The starting design was a helical minibinder of 68 residues, and modelling could not place it on its target with any certainty. That target was a Nudix hydrolase domain-containing protein from the Terrabacteria group. All structures and binding effects described here were computed, not observed in experiments.

Target sequence: MVVSAGLLLHRTGPSGPEVFLAHMGGPFWRNRPRAWSIPKGLVEAGEQPDATALREFAEEIGVPAPVGAADLTDLGEFRQASGKRVRVFAAAASGFSVDTVRSNTVRLELPRGSGRFVEVPEVDDARWVGVDQARELVVAGQVPALDALVALGS

Starting binder sequence: GMEEMLEILIDYAFGKAEEYDEFVVNFMKRFAKEEYGKEFTDDDEVLEWIDDEGLVQDVVDAILEEYQ

Predicted starting complex, target first:
């Protein structure tokens, strides 16, 4: 089974702890209330999950992660209803910000066989969000990762 | 980009934007069950599964074929 790995950046914000989230791109996520995610992606053959988390952050957000492997705390794996497992690494990043997201794109042919393609970013927005709000914004299977982060810092 | 894609899907599937979200989720749940034998009750989980499995193009194709 293929596993994903994600990077959960956190900081102390003016109203409490904040986490860095990515908004999923594409036609099917745009109007969903739970369309935000920890930046994450599939672990490739021969790759360690912590390296995956750093690589996928750079690919999805468009700038290097502001931390290295030595800065990561392993929160463990979190199972989603689809059966997918996500290894989540946390890191403090108080000075990090992003003005514009430059994510990888996928191409959709529309309609099939037409030779007409639309480029769709995998991530179309990214921002710092208070942890309490983040619990309402992420897909439900990621809420336990946010709770694990909070428990670690208590 | 994405707004253009949504307009095309709406034109093919419904002609009404207001029913789009409910239609898409119900279509995806049916698609997952019929094509992959997977049952989803949570709307966001089926969307995440479609995205993670790289099935967005397949779902778009299936919608356009059914409503041509």
């Amino acid at each position: 089974m293929v596993v994903s790995a994600g990077l959960l950046l956190h900081r102390t914000g003016p109203s409490g702890p904040e986490v860095f989230l990515a908004h999923m791109g594409g036609p099917f996520w745009r109007n969903r209330p739970r369309a935000w995610s920890i930046p994450k992606g599939l672990v490739e053959a021969g790759e360690q999950p912590d390296a995956t988390a750093l690589r996928e952050f750079a690919e999805e957000i468009g700038v290097p992660a502001p931390v290295g492997a030595a800065d990561l705390t392993d929160l463990g794996e979190f199972r989603q209803a689809s059966g997918k497992r996500v290894r989540v690494f946390a890191a403090a990043a108080s000075g990090f910000s992003v003005d514009t997201v430059r994510s990888n794109t996928v191409r959709l042919e529309l309609p099939r066989g037409s030779g007409r393609f639309v480029e769709v970013p995998e991530v179309d927005d990214a921002r710092w969000v208070g942890v309490d709000q983040a619990r309402e914004l992420v897909v439900a299977g990621q809420v336990p990762a946010l709770d694990a982060l909070v428990a670690l810092g208590s | 980009g994405m707004e253009e894609m949504l307009e095309i899907l709406i034109d093919y599937a419904f002609g009404k934007a207001e029913e789009y979200d409910e239609f898409v989720v119900n279509f995806m749940k049916r698609f997952a069950k019929e094509e992959y034998g997977k049952e989803f009750t949570d709307d966001d989980e089926v969307l995440e599964w479609i995205d993670d499995e790289g099935l967005v193009q397949d779902v778009v194709d299936a919608i356009l074929e059914e409503y041509q």

Each step altered the reference, meaning the best design up to that point, and was compared with it.

## Step 1: I8Q

I8Q put a polar amide in place of an isoleucine in the binder's first helix, whose target contacts were unknown. Put simply, I8Q was predicted to make this binder stick less tightly. The variant could not be placed reliably either, so no contacts explained the result. The starting design remained the reference.

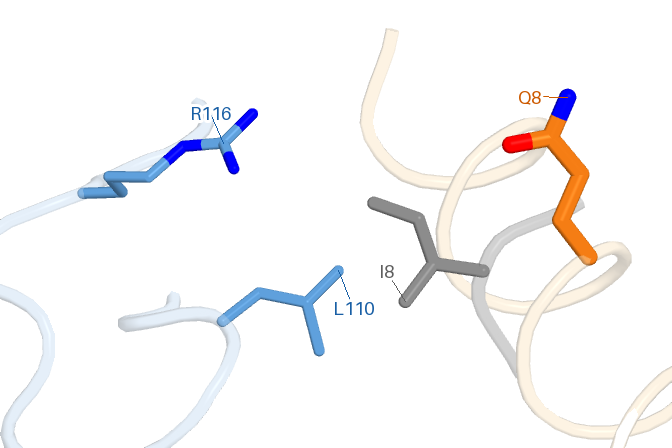
I8Q near target L110 and R116, with the old side chain in gray, the new one in orange and target residues in blue. Each close-up shows one of several predicted models, with close polar atoms joined by dashes; only those that persist from model to model count as bonds in the text.

## Step 2: D61M

D61M exchanged an aspartate in the binder's fourth helix, also without assignable contacts, for a flexible hydrophobic residue. One would expect this variant to bind more weakly than the reference. Its position on the target stayed uncertain, leaving the cause open, and it was dropped.

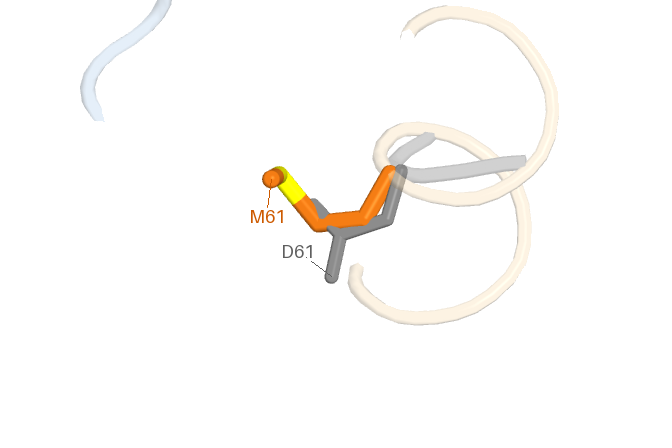
D61M, with the old binder laid onto the new pose and no target residue close enough to draw.

## Step 3: L6I+V24F

L6I moved a side-chain branch point in the binder's first helix, while V24F introduced an aromatic ring in the second. Neither old residue had known contacts. With L6I+V24F, the binder appeared in the predictions to bind far more tightly.

It now had a defined pose, with I6 against target L110, on a strand, and F24 against target F28, in a loop. Covering these hydrophobic side chains probably helped, although neither substitution was tried alone and the credit could not be divided. The double variant became the reference.

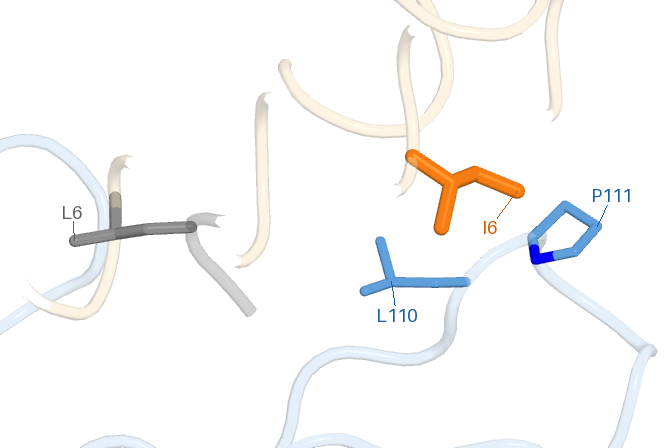
L6I beside target L110 and P111, with the old binder laid onto the new pose.

## Step 4: G15H

G15H added a side chain to a binder loop glycine that only grazed target R30 and N31. After G15H, the modelled binder held on far more loosely than the reference did. It also lost its well-defined placement. The loop may have needed glycine's small size, or backbone angles that other residues adopt poorly. Glycine was kept.

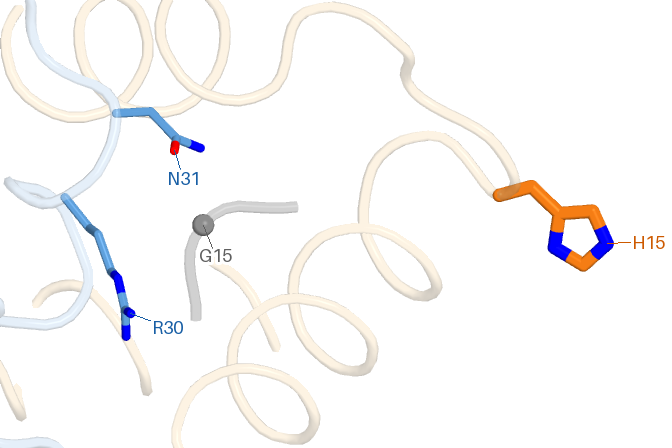
G15H near target R30 and N31, with the variant laid onto the earlier design's pose.

## Step 5: Q57H

Q57H replaced a glutamine in the binder's fourth helix that rested against target E109 and hydrogen-bonded to its backbone. In short, the binder was predicted to stick about as before.

Histidine bonded to the backbone of target R107 instead and touched target L108, which binder V60 no longer reached. One attachment to this strand had apparently been traded for a comparable one. The reference was unchanged.

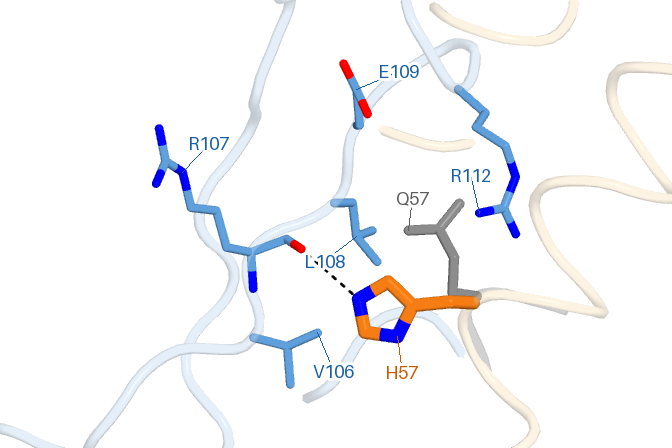
Q57H with target V106, R107, L108, E109 and R112.

## Step 6: D58L

D58L removed a charge from the binder's fourth helix, where aspartate formed a salt bridge with target R112. The variant was expected to bind about as tightly as the reference.

Leucine found no lasting partner on the target. Elsewhere, binder D52 met target K84, and binder E48 lost its packing against target A81. The bridge may have been worth little because binder D61 also paired with that arginine. D58L was not carried forward.

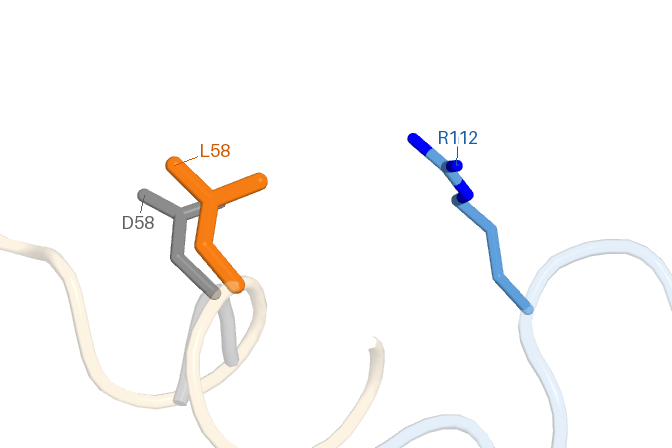
D58L beside target R112.

## Step 7: A13T

A13T modestly enlarged an alanine in the binder's first helix that touched target P27 and V120. With A13T, the modelled binder appeared to bind about as tightly as before. Threonine touched the same residues, suggesting that its extra methyl and hydroxyl groups fitted but reached nothing new. The reference stood.

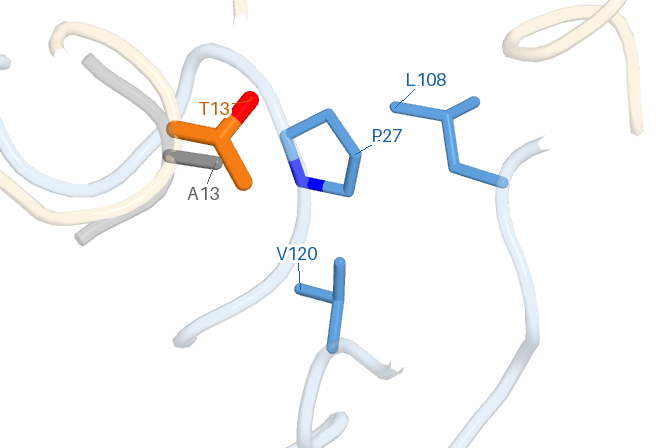
A13T with target P27, L108 and V120.

## Step 8: D61Q

D61Q neutralized the fourth-helix aspartate, which in this reference lay against target R112 and formed a salt bridge with it. After D61Q, the binder was predicted to hold on more loosely.

Glutamine still touched the arginine and hydrogen-bonded to its backbone, which probably fell short of replacing the charge pair. Binder K16 also lost a backbone hydrogen bond to target N31, and binder V60 lost contact with target L108. Aspartate stayed.

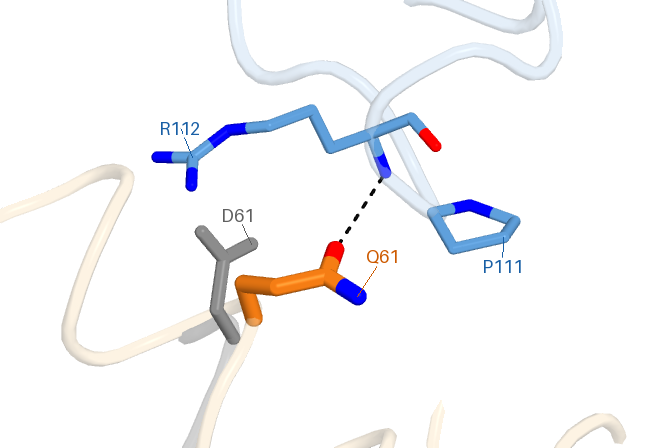
D61Q beside target P111 and R112.

## Step 9: A13F

A13F put a large aromatic ring on the first-helix alanine that faced target P27 and V120. Put simply, it made the binder stick more tightly in the predictions.

Phenylalanine kept those partners and reached target F28, L108 and V118, while its backbone hydrogen-bonded to target R30. Binder V56 and Q57 took over from V60 against target L108, and binder D52 met target K84. The ring likely filled a hydrophobic space between the target's loop and strands that neither alanine nor threonine could span. A13F joined the reference.

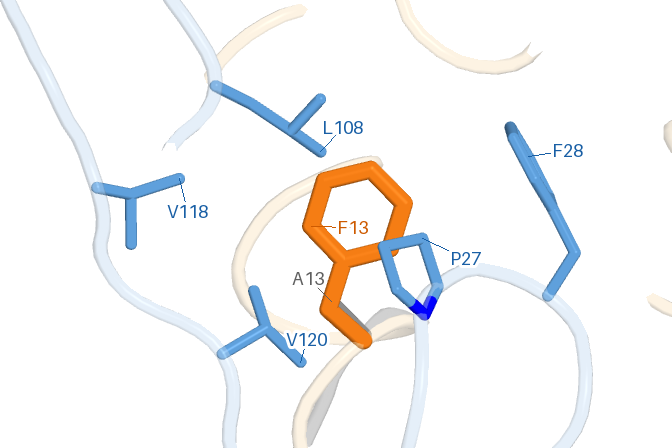
A13F among target P27, F28, L108, V118 and V120.

## Step 10: E45A

E45A trimmed a glutamate in the binder's third helix that leaned on target A81. One would expect the E45A variant to bind more tightly than the reference.

Alanine touched both A81 and S82 of the target. Binder E48 gained hydrogen bonds to target Q80 and to the side chain and backbone of S82, while binder D52 gave up its bond to that serine. Removing a long, charged side chain may have let the helix settle against this loop. The substitution was kept.

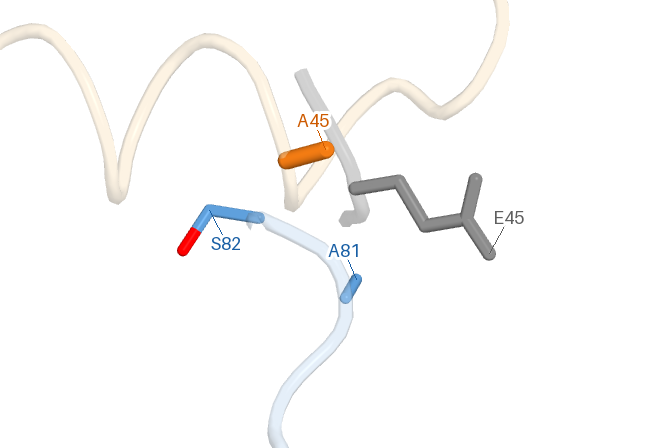
E45A beside target A81 and S82.

## Step 11: L47I

L47I changed the shape, but not the size, of a leucine in the binder's third helix that contacted target F28, W29 and R32. With L47I, the binder appeared by computation to bind more tightly.

Isoleucine touched only W29 and R32 of that set, and binder E48 lost a hydrogen bond to the backbone of target A81. These losses did not explain the gain, though a less crowded fit beside the loop was possible. This variant became the reference.

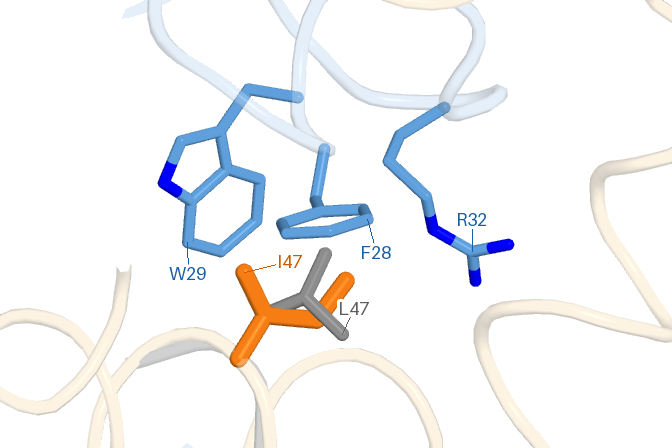
L47I with target F28, W29 and R32.

## Step 12: F14H+D21Y

F14H+D21Y altered the binder's first and second helices. F14 had covered target V118, V120 and P121, with a hydrogen bond from its backbone to target R30, and D21 had formed a salt bridge with target R32. After both substitutions, the binder was predicted to hold on far more loosely than the reference.

H14 merely brushed target R30, V118 and E119, while Y21 lay against target R32 and P33 without a charge to offer. Binder D43 also lost its bridge to that arginine, and binder D44 and I63 parted from target W29 and F28, respectively. A new contact between binder I6 and target R116 apparently did little to offset the combined loss of packing and charge pairing. Neither substitution was kept.

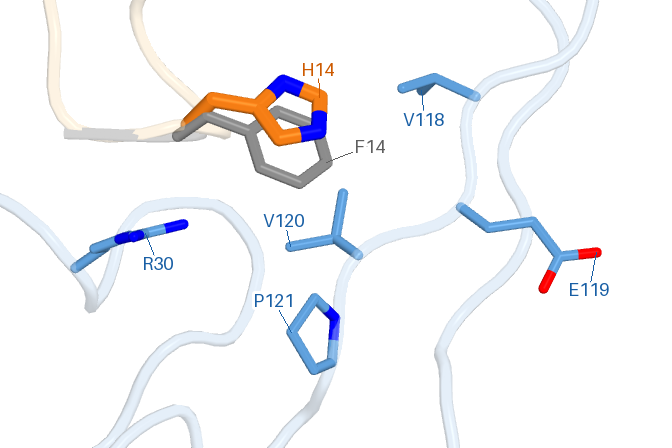
F14H in the double variant, with target R30, V118, E119, V120 and P121.

## Step 13: D44Y

D44Y replaced an aspartate in the binder's third helix that touched target W29 and formed a salt bridge with target R32. In plain terms, predicted binding stayed about the same.

Tyrosine spread across target W29, R32, R34 and V139 and hydrogen-bonded to the backbone of target P33. Binder D21 and D43 also gained packing against target R32. The broader contact seemed only to repay the lost bridge, and the reference stood.

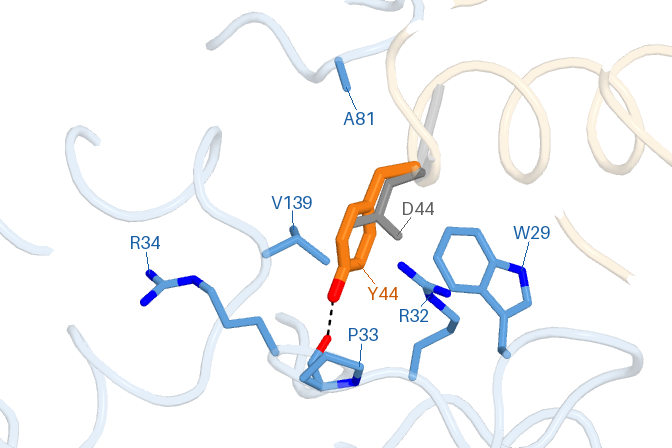
D44Y with target W29, R32, P33, R34, A81 and V139.

## Step 14: F14H

F14H was next made alone, replacing the binder ring that covered target V118, V120 and P121. The variant was expected to bind more weakly than the reference.

Histidine again made only glancing contact with target R30, V118 and E119, and the backbone hydrogen bond was gone. A smaller, more polar ring probably suited this hydrophobic patch poorly. The penalty was milder than in step 12, suggesting that D21Y had added to the loss there. Phenylalanine was retained.

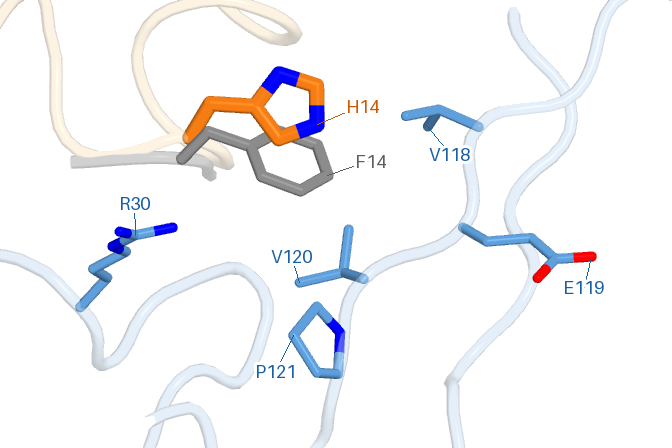
F14H alone, with target R30, V118, E119, V120 and P121.

## Step 15: D61Y

D61Y put an aromatic residue in place of the fourth-helix aspartate paired with target R112. With D61Y, the modelled binder appeared to bind about as tightly as the reference.

Tyrosine lay along target E109, P111 and R112 and hydrogen-bonded to the glutamate. Binder E65 replaced D58 in bridging to the arginine, and binder L9 and V60 replaced I10 against target L110. The wider contact and new bridge may have supplied compensation that glutamine had lacked. D61Y was not adopted.

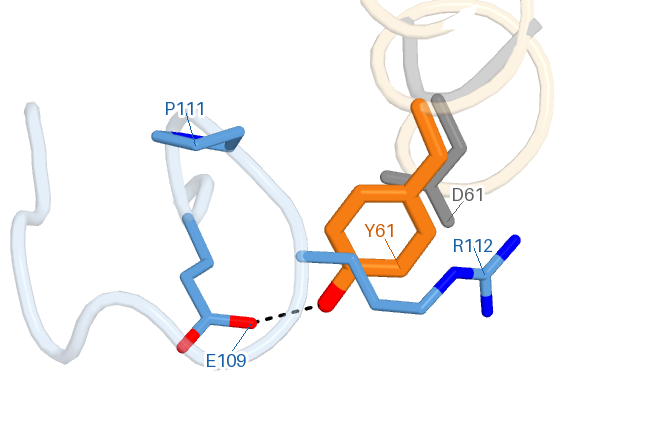
D61Y beside target E109, P111 and R112.

## Step 16: I47F

I47F enlarged the binder's third-helix isoleucine, which sat against target W29 and R32. After I47F, the binder was computed to hold on far more loosely than the reference.

The ring additionally reached target P27 and F28, and binder E48 and D52 gained contacts around target A81, S82 and K84. However, binder D21 and D43 both lost their salt bridges to target R32, and binder F14 left target P121. The bulk probably disturbed how the target loop was seated, which would fit isoleucine also outperforming leucine, the other residue here that pressed on target F28. Isoleucine stayed.

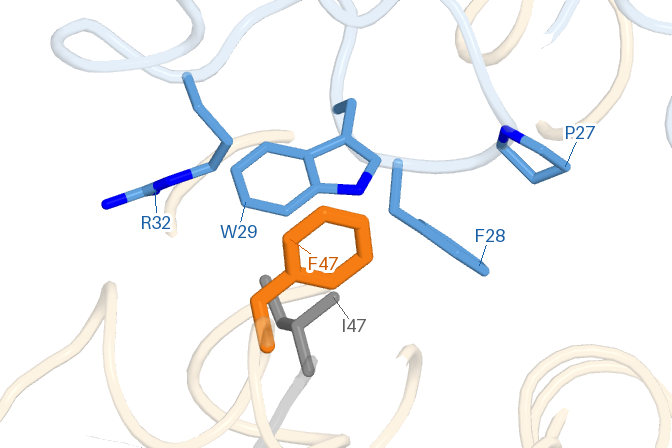
I47F with target P27, F28, W29 and R32.

## Step 17: E3Y

E3Y replaced a glutamate near the start of the binder's first helix that formed a salt bridge with target R116. Put simply, the binder was predicted to stick much as before.

Tyrosine made no persistent contact. Binder F14 lost its backbone hydrogen bond to target R30, and binder L64 lost contact with target L110. The bridge may have been too exposed to water to matter much, but it was unclear why the other losses were tolerated. The reference was unchanged.

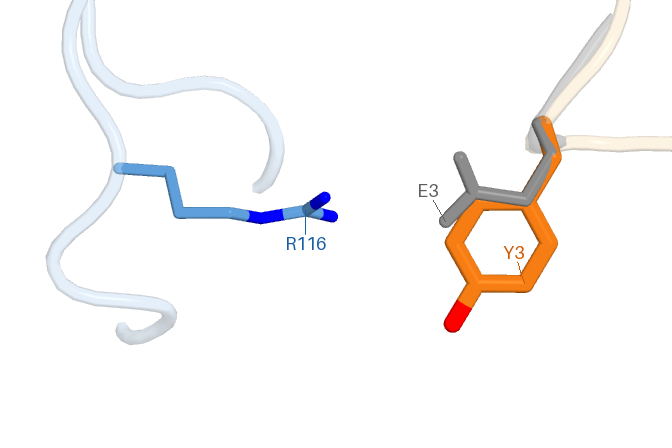
E3Y beside target R116.

## The final design and what the target favored

The best design overall was the reference from step 11, carrying L6I+A13F+V24F+E45A+L47I. It was predicted to bind far more tightly than the starting design, and its interface was modelled with confidence.

Final binder sequence: GMEEMIEILIDYFFGKAEEYDEFFVNFMKRFAKEEYGKEFTDDDAVIEWIDDEGLVQDVVDAILEEYQ

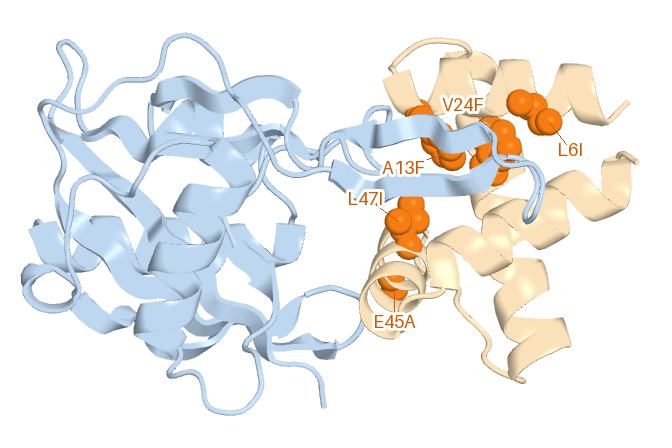
The final complex, with the target in pale blue, the binder in pale orange and side chains that differ from the start as orange spheres.

The predictions favored hydrophobic cover for the target loop around P27, F28 and W29 and for the strands bearing L108, L110, V118 and V120. Binder F13 spanned loop and strands, F14 covered the neighboring strand patch, and I6 and F24, which helped as a pair, met target L110 and F28. Elsewhere, compact side chains did best: alanine at binder position 45, beside the hydrogen bonds of E48, isoleucine at 47 and glycine at 15.

Around this core, the preferred design offered acidic residues to target arginines, with binder D21, D43 and D44 at R32 and binder D61 at R112. Tyrosine was an even trade at binder positions 44 and 61, and the charges at 3 and 58 were individually dispensable. The predictions argued against histidine at 14 or 15, glutamine at 61 and phenylalanine at 47, and more generally against extra contact that came at the cost of the salt bridges from binder D21 and D43 to target R32.